# Fitting a helical minibinder to the sheet of a DUF4440 protein

A β-sheet face asks a binder to cover hydrophobic side chains while accommodating the polar and charged ones beside them. The site on this DUF4440 domain-containing protein from Halioglobus sp. is such a surface, with leucines and isoleucines set among arginine, lysine, serine and histidine. All structures and outcomes here are computed, not measured.

Target sequence: MDQSHHKVLESQERELVSPDSRKNRSRIAELLADNFEEYGSSGKVFRKSDVLASLGSSVNYSLTDFSFRDIAKGITLVKYRSQTEGQVALRSSIWVQSEGNWRLLHHQATVVPHAT

Starting binder: MSEEILYEIERERHKRTLRSIFRALSRYQPSGYGSILEIADELTPDELEELIEYFREQLELLEEFEEEENQ

Predicted structure:
């Protein structure tokens, strides 16, 4: 229909945080670029190995307000809002496509001050 | 000046802008941004402009939230 890869990317963002999907280490590894980096609000930098080491713990996220910007062929920015118990964060991701597969290259979470 | 030379000059200017934004961002989220710089090497000036806007928006957001935290 319209931007079918945008629906794929939204689905993959939800896979990365879903407790059920995180049980499949091999699939989560497929979704991450080898040089993936994530920047969190605490100043911690997470790499692919850190994500894979953390799959045993999960948090229930509500993800809303997805938007997409195709910045180059095979490079798409995804922005969205996440809600957990007591925390709202604005999130953005850079996805890159290789051999037909989209892999997450970069993710940033910025906690909104004083939001519940 | 040839079109190819002007193109590369513009690309290099945009890459310098991006690195400057990353230096400012590292105050909040310390990292070398190496993975982003790798994809930037293959981008056109227009594509680099999109990437610059993305990170400039993130810097502005972090600066805005810092002000709110310090109220």
């Amino acid at each position: 229909m319209d931007q079918s890869h945008h629906k794929v990317l939204e689905s993959q963002e939800r896979e990365l945080v879903s407790p059920d999907s995180r049980k499949n280490r091999s699939r989560i590894a497929e979704l991450l670029a080898d040089n993936f980096e994530e920047y969190g609000s605490s100043g911690k930098v997470f790499r692919k190995s850190d994500v894979l080491a953390s799959l045993g713990s999960s948090v229930n996220y509500s993800l809303t307000d997805f938007s997409f910007r195709d910045i180059a062929k095979g490079i798409t920015l995804v922005k969205y809002r996440s809600q957990t118990e007591g925390q709202v964060a604005l999130r953005s991701s850079i996805w890159v496509q290789s051999e037909g597969n989209w892999r997450l290259l970069h993710h940033q979470a910025t906690v909104v001050p004083h939001a519940t | 000046m040839s079109e190819e030379i002007l193109y590369e000059i513009e690309r290099e200017r945009h890459k310098r802008t991006l690195r400057s934004i990353f230096r400012a961002l590292s105050r909040y989220q310390p990292s070398g941004y190496g993975s982003i710089l790798e994809i930037a090497d293959e981008l056109t000036p227009d594509e680099l402009e999109e990437l610059i806007e993305y990170f400039r928006e993130q810097l502005e957001l972090l600066e805005e939230f810092e002000e709110e935290e310090n109220q």

The 71-residue binder meets the site with its second and third helices and the loop before helix 2. Each variant is built on the incumbent, the best design so far, and compared with it. Edits always refer to the binder.

## 1. E68F

E68F appears neutral for predicted binding. Glu68, late in helix 3, only grazes target Pro113 and His114, while phenylalanine rests against both and reaches Ala115. This is the target's tail, where extra contact may be worth little. The edit is not kept.

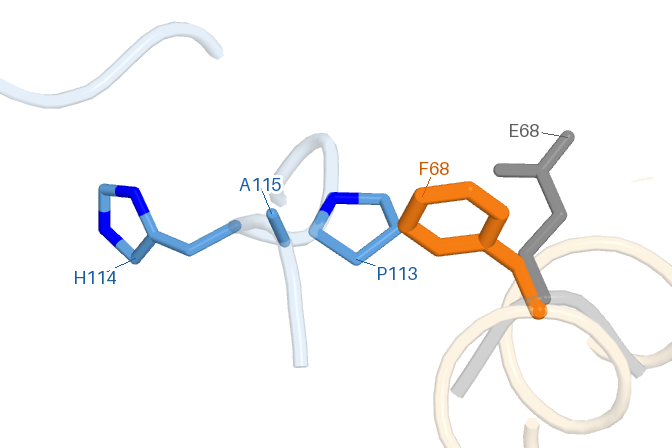
E68F beside target Pro113, His114 and Ala115, with the old side chain gray, the new one orange and target residues blue. Throughout, dashed lines are the polar contacts of just the one model drawn; the text goes by what most predictions agree on, which may be fewer bonds.

## 2. Y33V and E47M

With Y33V and E47M, the design is predicted to fall far behind the incumbent. The binder's loop residue Tyr33 lies against target Tyr39, which the shorter valine hardly reaches. Met47, in helix 3, keeps the glutamate's contact with target Ala72. The lost ring is the likelier cause, though neither edit is tested alone.

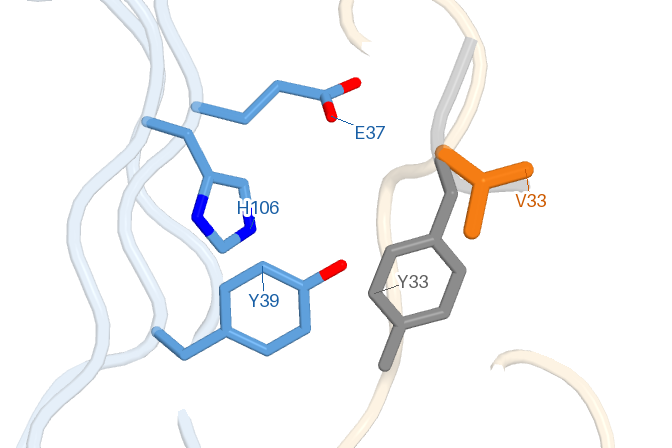
Y33V with target Glu37, Tyr39 and His106.

## 3. L51V

L51V is predicted to impair binding severely. Leu51 in helix 3 only brushes target Ile71 and Ile94, and valine actually sits more firmly against Ile71, so the local contacts do not explain the result. Farther off, binder Ser31 and Phe65 lose contacts. Perhaps the β-branched valine, a poorer helix former, disturbs how helix 3 is seated.

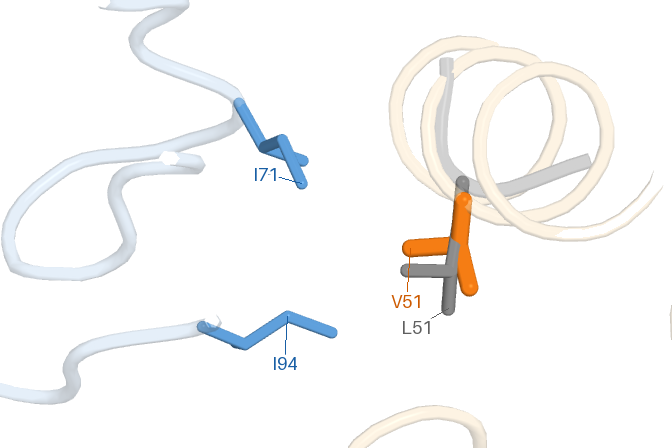
L51V with target Ile71 and Ile94.

## 4. L43A and L62V

Together, L43A and L62V are expected to strongly disfavor complex formation. Leu43, in the loop before helix 3, skims target Ala72 and Ile75, and alanine loses even that. Leu62 in helix 3 leans on target Thr110, which valine scarcely meets. Both edits remove hydrophobic bulk, and their shares of the loss cannot be separated.

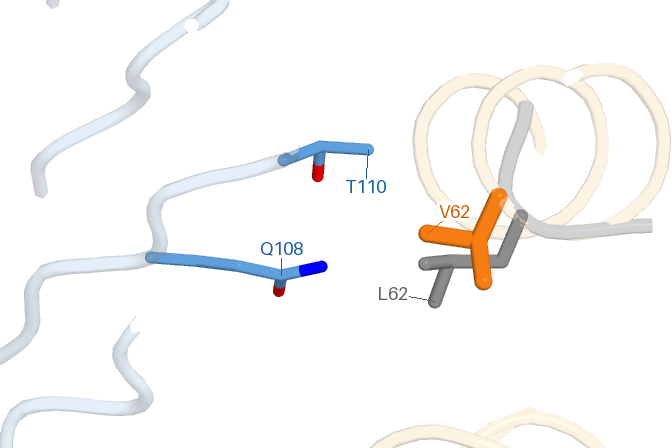
L62V with target Gln108 and Thr110.

## 5. L61F

L61F sharply lowers this binder's predicted affinity. Leu61 in helix 3 fits against target Leu90 and Thr110, whereas phenylalanine retains only Thr110. One turn along, binder Phe65 comes away from target Thr110 and Val111. I read this as a ring too bulky or rigid for a spot that suits leucine. The starting design remains the incumbent.

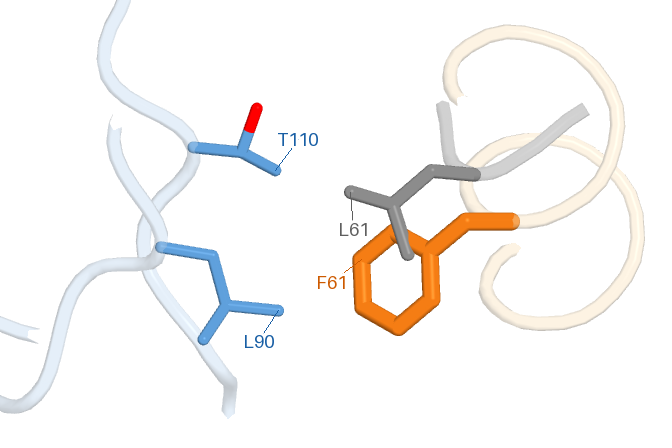
L61F with target Leu90 and Thr110.

## 6. E50D and Y54R

If the binder acquires E50D and Y54R, the modelled complex is much less stable. Asp50 preserves the salt bridge from helix 3 to target Arg69 but loses Ile71. Tyr54, one turn on, covers target Leu77, Lys79, Ser92 and Ile94 and hydrogen bonds to Ser92. Arginine gives up much of this and brings its charge close to both Arg69 and Lys79. Repulsion in a partly hydrophobic spot is plausible, although the aspartate may contribute.

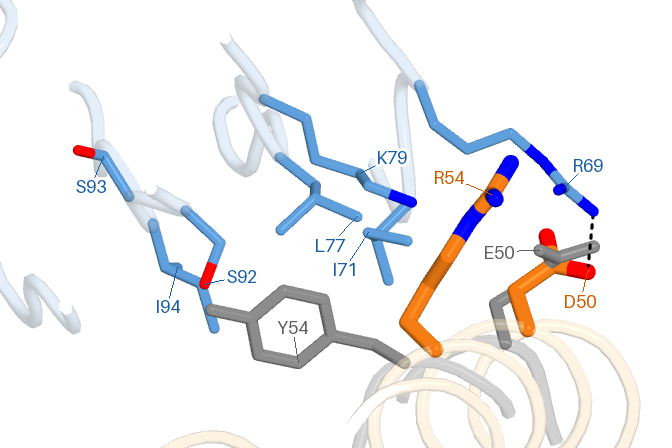
Y54R and E50D with target Arg69, Ile71, Leu77, Lys79, Ser92 and Ile94.

## 7. Q29S and F55N

In the predictions, Q29S with F55N appears to compromise binding. The loop residue Gln29 contacts target Tyr39 and hydrogen bonds to Gln108, and serine is too short to do either well. Phe55 in helix 3 covers target Ile94 and His106, while asparagine finds no lasting partner. Uncovering that patch could be costly, but the pair does not isolate it.

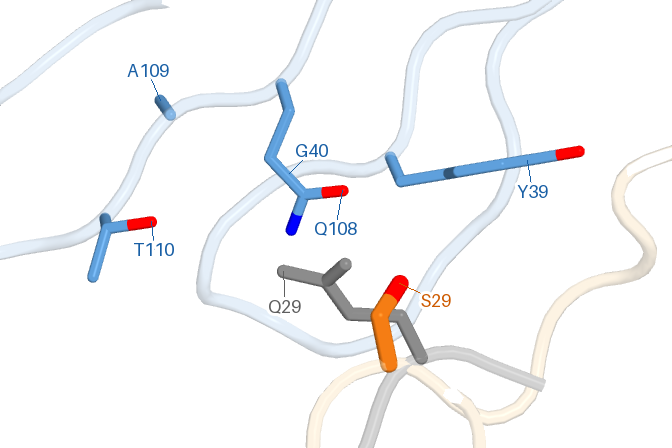
Q29S with target Tyr39, Gln108 and Thr110.

## 8. Q29L

With Q29L alone, the design matches the incumbent in predicted binding. Leucine keeps the contact with target Tyr39 and forfeits the hydrogen bond to Gln108. Binder Ser31 leaves Tyr39, while Pro30 picks up target Gly43, Lys44 and Val45. The loop seems able to trade polar contacts for packing. Gln29 stays.

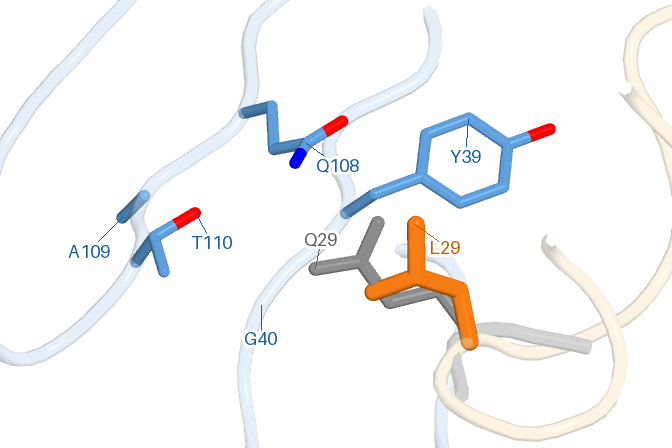
Q29L with target Tyr39, Gly40 and Gln108.

## 9. Y54H

Y54H is predicted to improve binding. Histidine keeps the tyrosine's contact with target Leu77 and its hydrogen bond to Ser92, while shedding the packing against Lys79, Ser92 and Ile94. A gain from fewer contacts is not self-explanatory. My inference is that a compact, largely uncharged ring fits this mixed surface with less crowding. This variant becomes the incumbent.

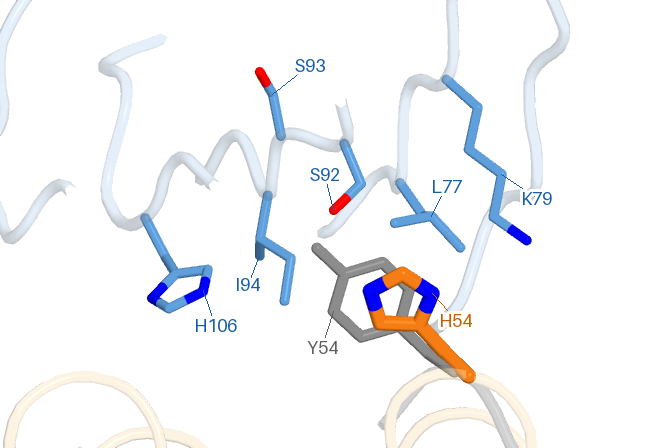
Y54H with target Leu77, Lys79, Ser92 and Ile94.

## 10. G34K and I39L

G34K and I39L, both in helix 2, are expected to leave complex formation unaffected. Lys34, like the glycine, makes only glancing contact near target Glu37 and forms no salt bridge. Leu39 keeps the isoleucine's partners, target Ile75 and Leu105, and adds Val96, while binder Leu51 slips off target Ile71. The hydrophobic patch seems to accept either isomer. Neither edit is kept.

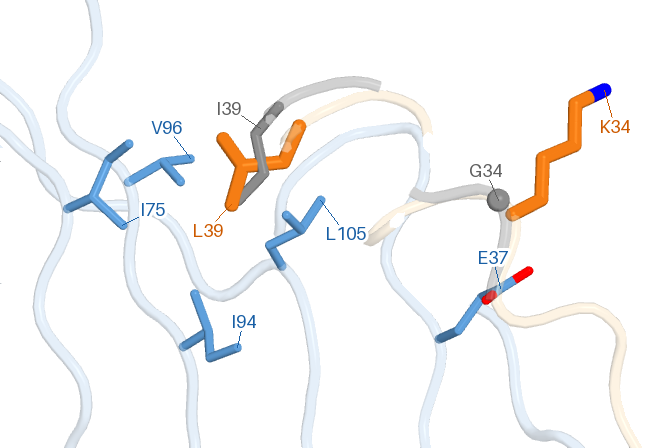
I39L and G34K with target Glu37, Ile75, Val96 and Leu105.

## 11. E69A

E69A keeps the predicted affinity about where it is. Glu69, at the end of helix 3, rests against target Pro113, and alanine does too. The backbone of binder Glu68 also gains a hydrogen bond to target His114. Proline offers a carboxylate no partner, which may be why the charge is dispensable.

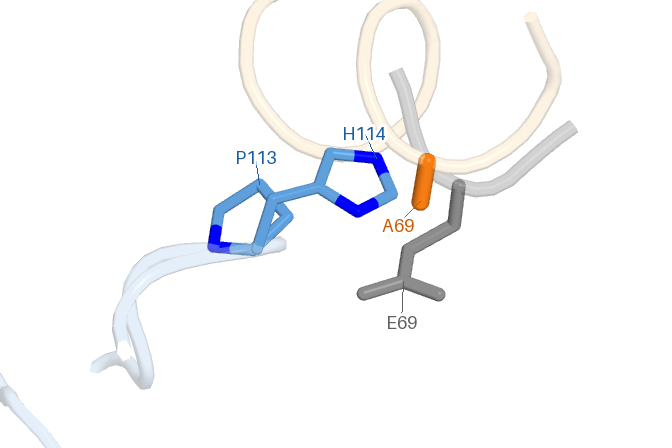
E69A with target Pro113 and His114.

## 12. E69Y

Given E69Y, the modelled complex is about as stable as before. Tyrosine meets the same target Pro113, while a few contacts around target Gln108 and Thr110 lapse. With acidic, small and aromatic side chains faring alike, this position seems to select for very little. The incumbent keeps Glu69.

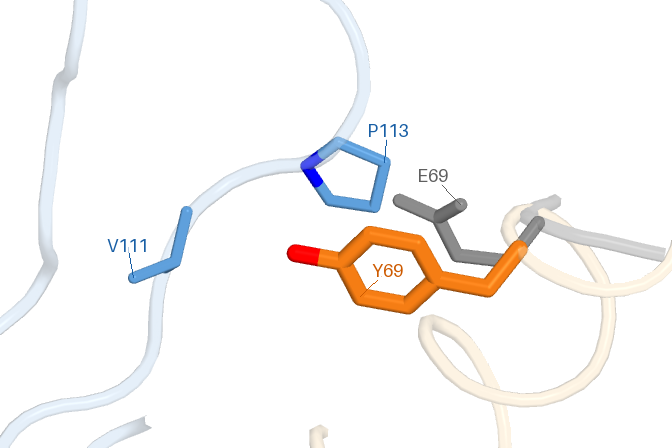
E69Y with target Val111 and Pro113.

## 13. Q29F and H54S

Q29F with H54S appears to compromise computed binding badly. Phe29 contacts target Tyr39 and Gln108 but cannot make the glutamine's hydrogen bond. Ser54 loses the histidine's bond to target Ser92 and hardly reaches Leu77. Since leucine at 29 gives up the same Gln108 bond without penalty, I suspect the serine, though a ring at 29 may carry its own cost.

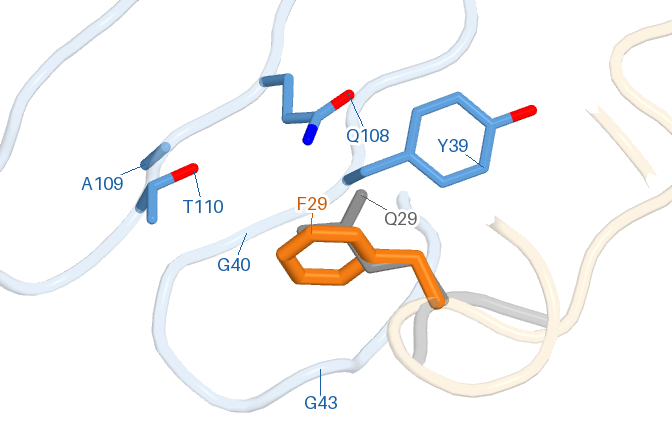
Q29F with target Tyr39, Gly40, Gln108 and Thr110.

## 14. Y33D and F55H

Carrying Y33D and F55H, the design is predicted to underperform the incumbent. Tyr33 here lies against target Tyr39 and His106, and aspartate holds neither. His55 keeps only a trace of the phenylalanine's contact with target Ile94 and none with His106. Both edits make an aromatic position more polar, and either could be responsible.

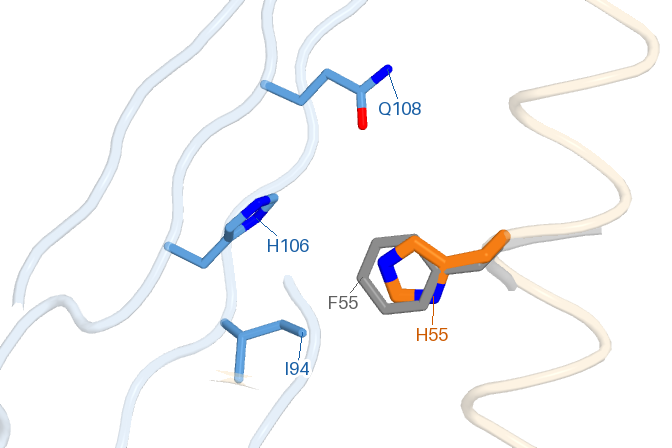
F55H with target Ile94, His106 and Gln108.

## 15. L43Y and E68D

L43Y with E68D is predicted to impair binding greatly. Beforehand, Leu43 sits lightly by target Ala72 and Ile75, and Glu68 meets target Pro113. The variant cannot be placed reliably on the target, so there are no new contacts to interpret. Tyrosine might crowd the turn into helix 3, but that is conjecture.

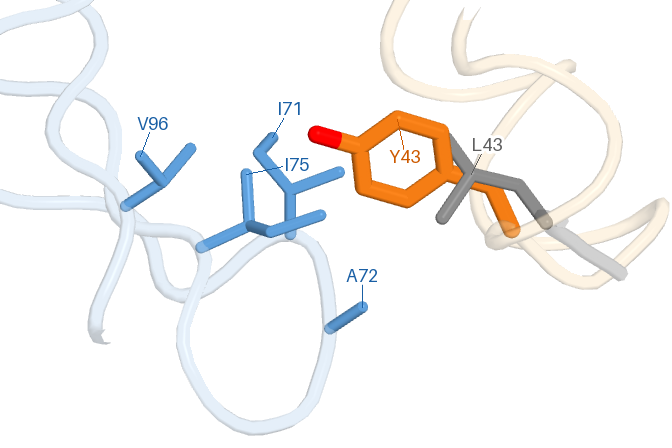
L43Y, laid onto the earlier design's pose, with target Ile71, Ala72, Ile75 and Val96.

## 16. F22L and E50R

F22L and E50R together are expected to favor complex formation. Position 22, in helix 1, makes no lasting target contact with either side chain. Arg50 surrenders the glutamate's salt bridge and sits close to the like-charged target Arg69, yet it lies along Arg69 and Ile71 and hydrogen bonds to the Ile71 backbone. Binder Glu53 pairs with Arg69, which may ease the repulsion.

The loop also shifts, with binder Gln29 bonding to target Thr110 and the Tyr33 backbone to target Glu37. Leu22 could be acting through the binder's fold, so the credit belongs to the pair. Both edits enter the incumbent.

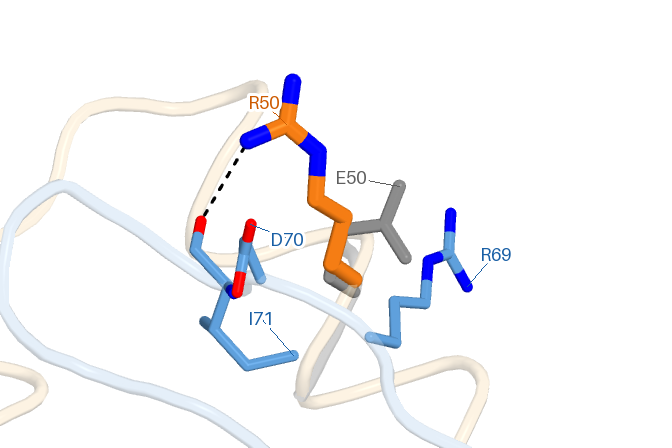
E50R with target Arg69, Asp70 and Ile71.

## 17. S35A and Q58H

S35A with Q58H leaves the predicted affinity essentially unchanged. Ser35 in helix 2 contacts target Asn35 and Leu105, and alanine keeps only Leu105. In helix 3, His58 is as loosely engaged near target Gln108 and Thr110 as the glutamine. Binder Tyr33 gains a hydrogen bond to Gln108 while Glu57 loses its salt bridge to target Lys79, changes that may offset each other.

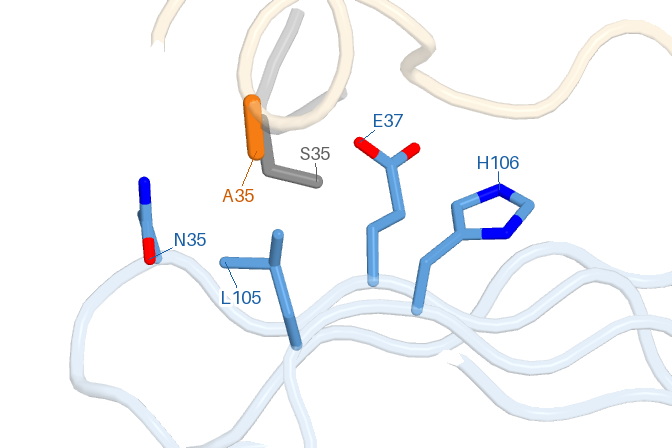
S35A with target Asn35, Glu37, Leu105 and His106.

## 18. S35A

With S35A alone, the complex is expected to be as stable as the incumbent's. Alanine again keeps target Leu105 and drops Asn35, and binder Ile39 gains target Val96. The serine hydroxyl seems to contribute little, and Q58H looks roughly neutral by comparison with the previous variant. Ser35 stays.

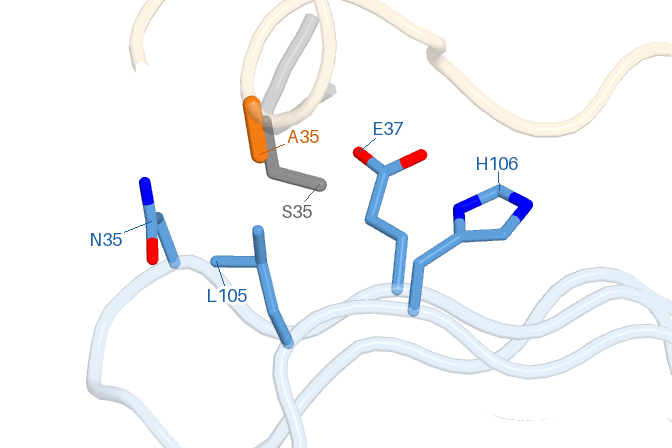
S35A with target Asn35, Glu37, Leu105 and His106.

## 19. I36V and L61F

I36V with L61F appears to weaken predicted binding substantially. Ile36 in helix 2 spans target Ile94 and His106, and the shorter valine loses Ile94. Phe61 this time keeps both target Leu90 and Thr110, so losing Leu90 is unlikely to be the whole problem with this ring. L61F fares very poorly by itself, leaving the valine's cost unknown.

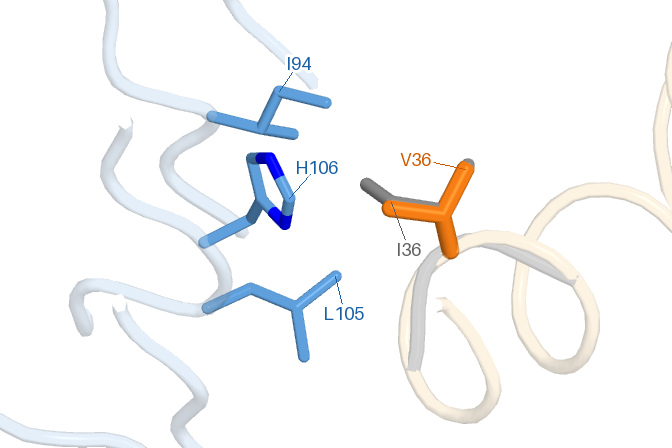
I36V with target Ile94, Leu105 and His106.

## The final design and what the target asks for

The best design is variant 16, carrying F22L, E50R and Y54H. It is predicted to bind far better than the start, with a confidently modelled interface.

Final binder: MSEEILYEIERERHKRTLRSILRALSRYQPSGYGSILEIADELTPDELERLIEHFREQLELLEEFEEEENQ

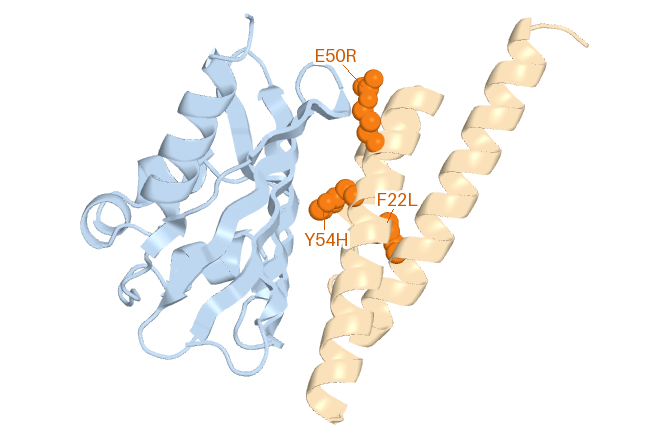
The final complex, with the target pale blue, the binder pale orange and side chains that differ from the start as orange spheres.

The predictions favor hydrophobic coverage across the sheet. Binder Ile36 and Phe55 cover target Ile94, isoleucine or leucine at 39 meets target Ile75 and Leu105, and Leu61, Leu62 and Phe65 gather around target Thr110. Shape matters, since valine at 51 and phenylalanine at 61 each cost heavily in place of leucine. Tyr33, Leu43, Phe55 and Leu62 also look worth preserving, though the evidence comes only from paired edits.

At binder position 54, over target Leu77, the predictions prefer histidine to tyrosine, and variants carrying arginine or serine do poorly. Nearby, Glu53 and Glu57 answer target Arg69 and Lys79. Arginine at 50, where it can reach the target's Ile71 backbone, is favored in combination with Leu22.

The changes tried at binder positions 34, 35, 58 and 69 are tolerated without predicted gain, as are leucine at 29 and phenylalanine at 68. The changes to avoid are those that shrink, enlarge or polarize the well-fitted hydrophobic side chains along the sheet.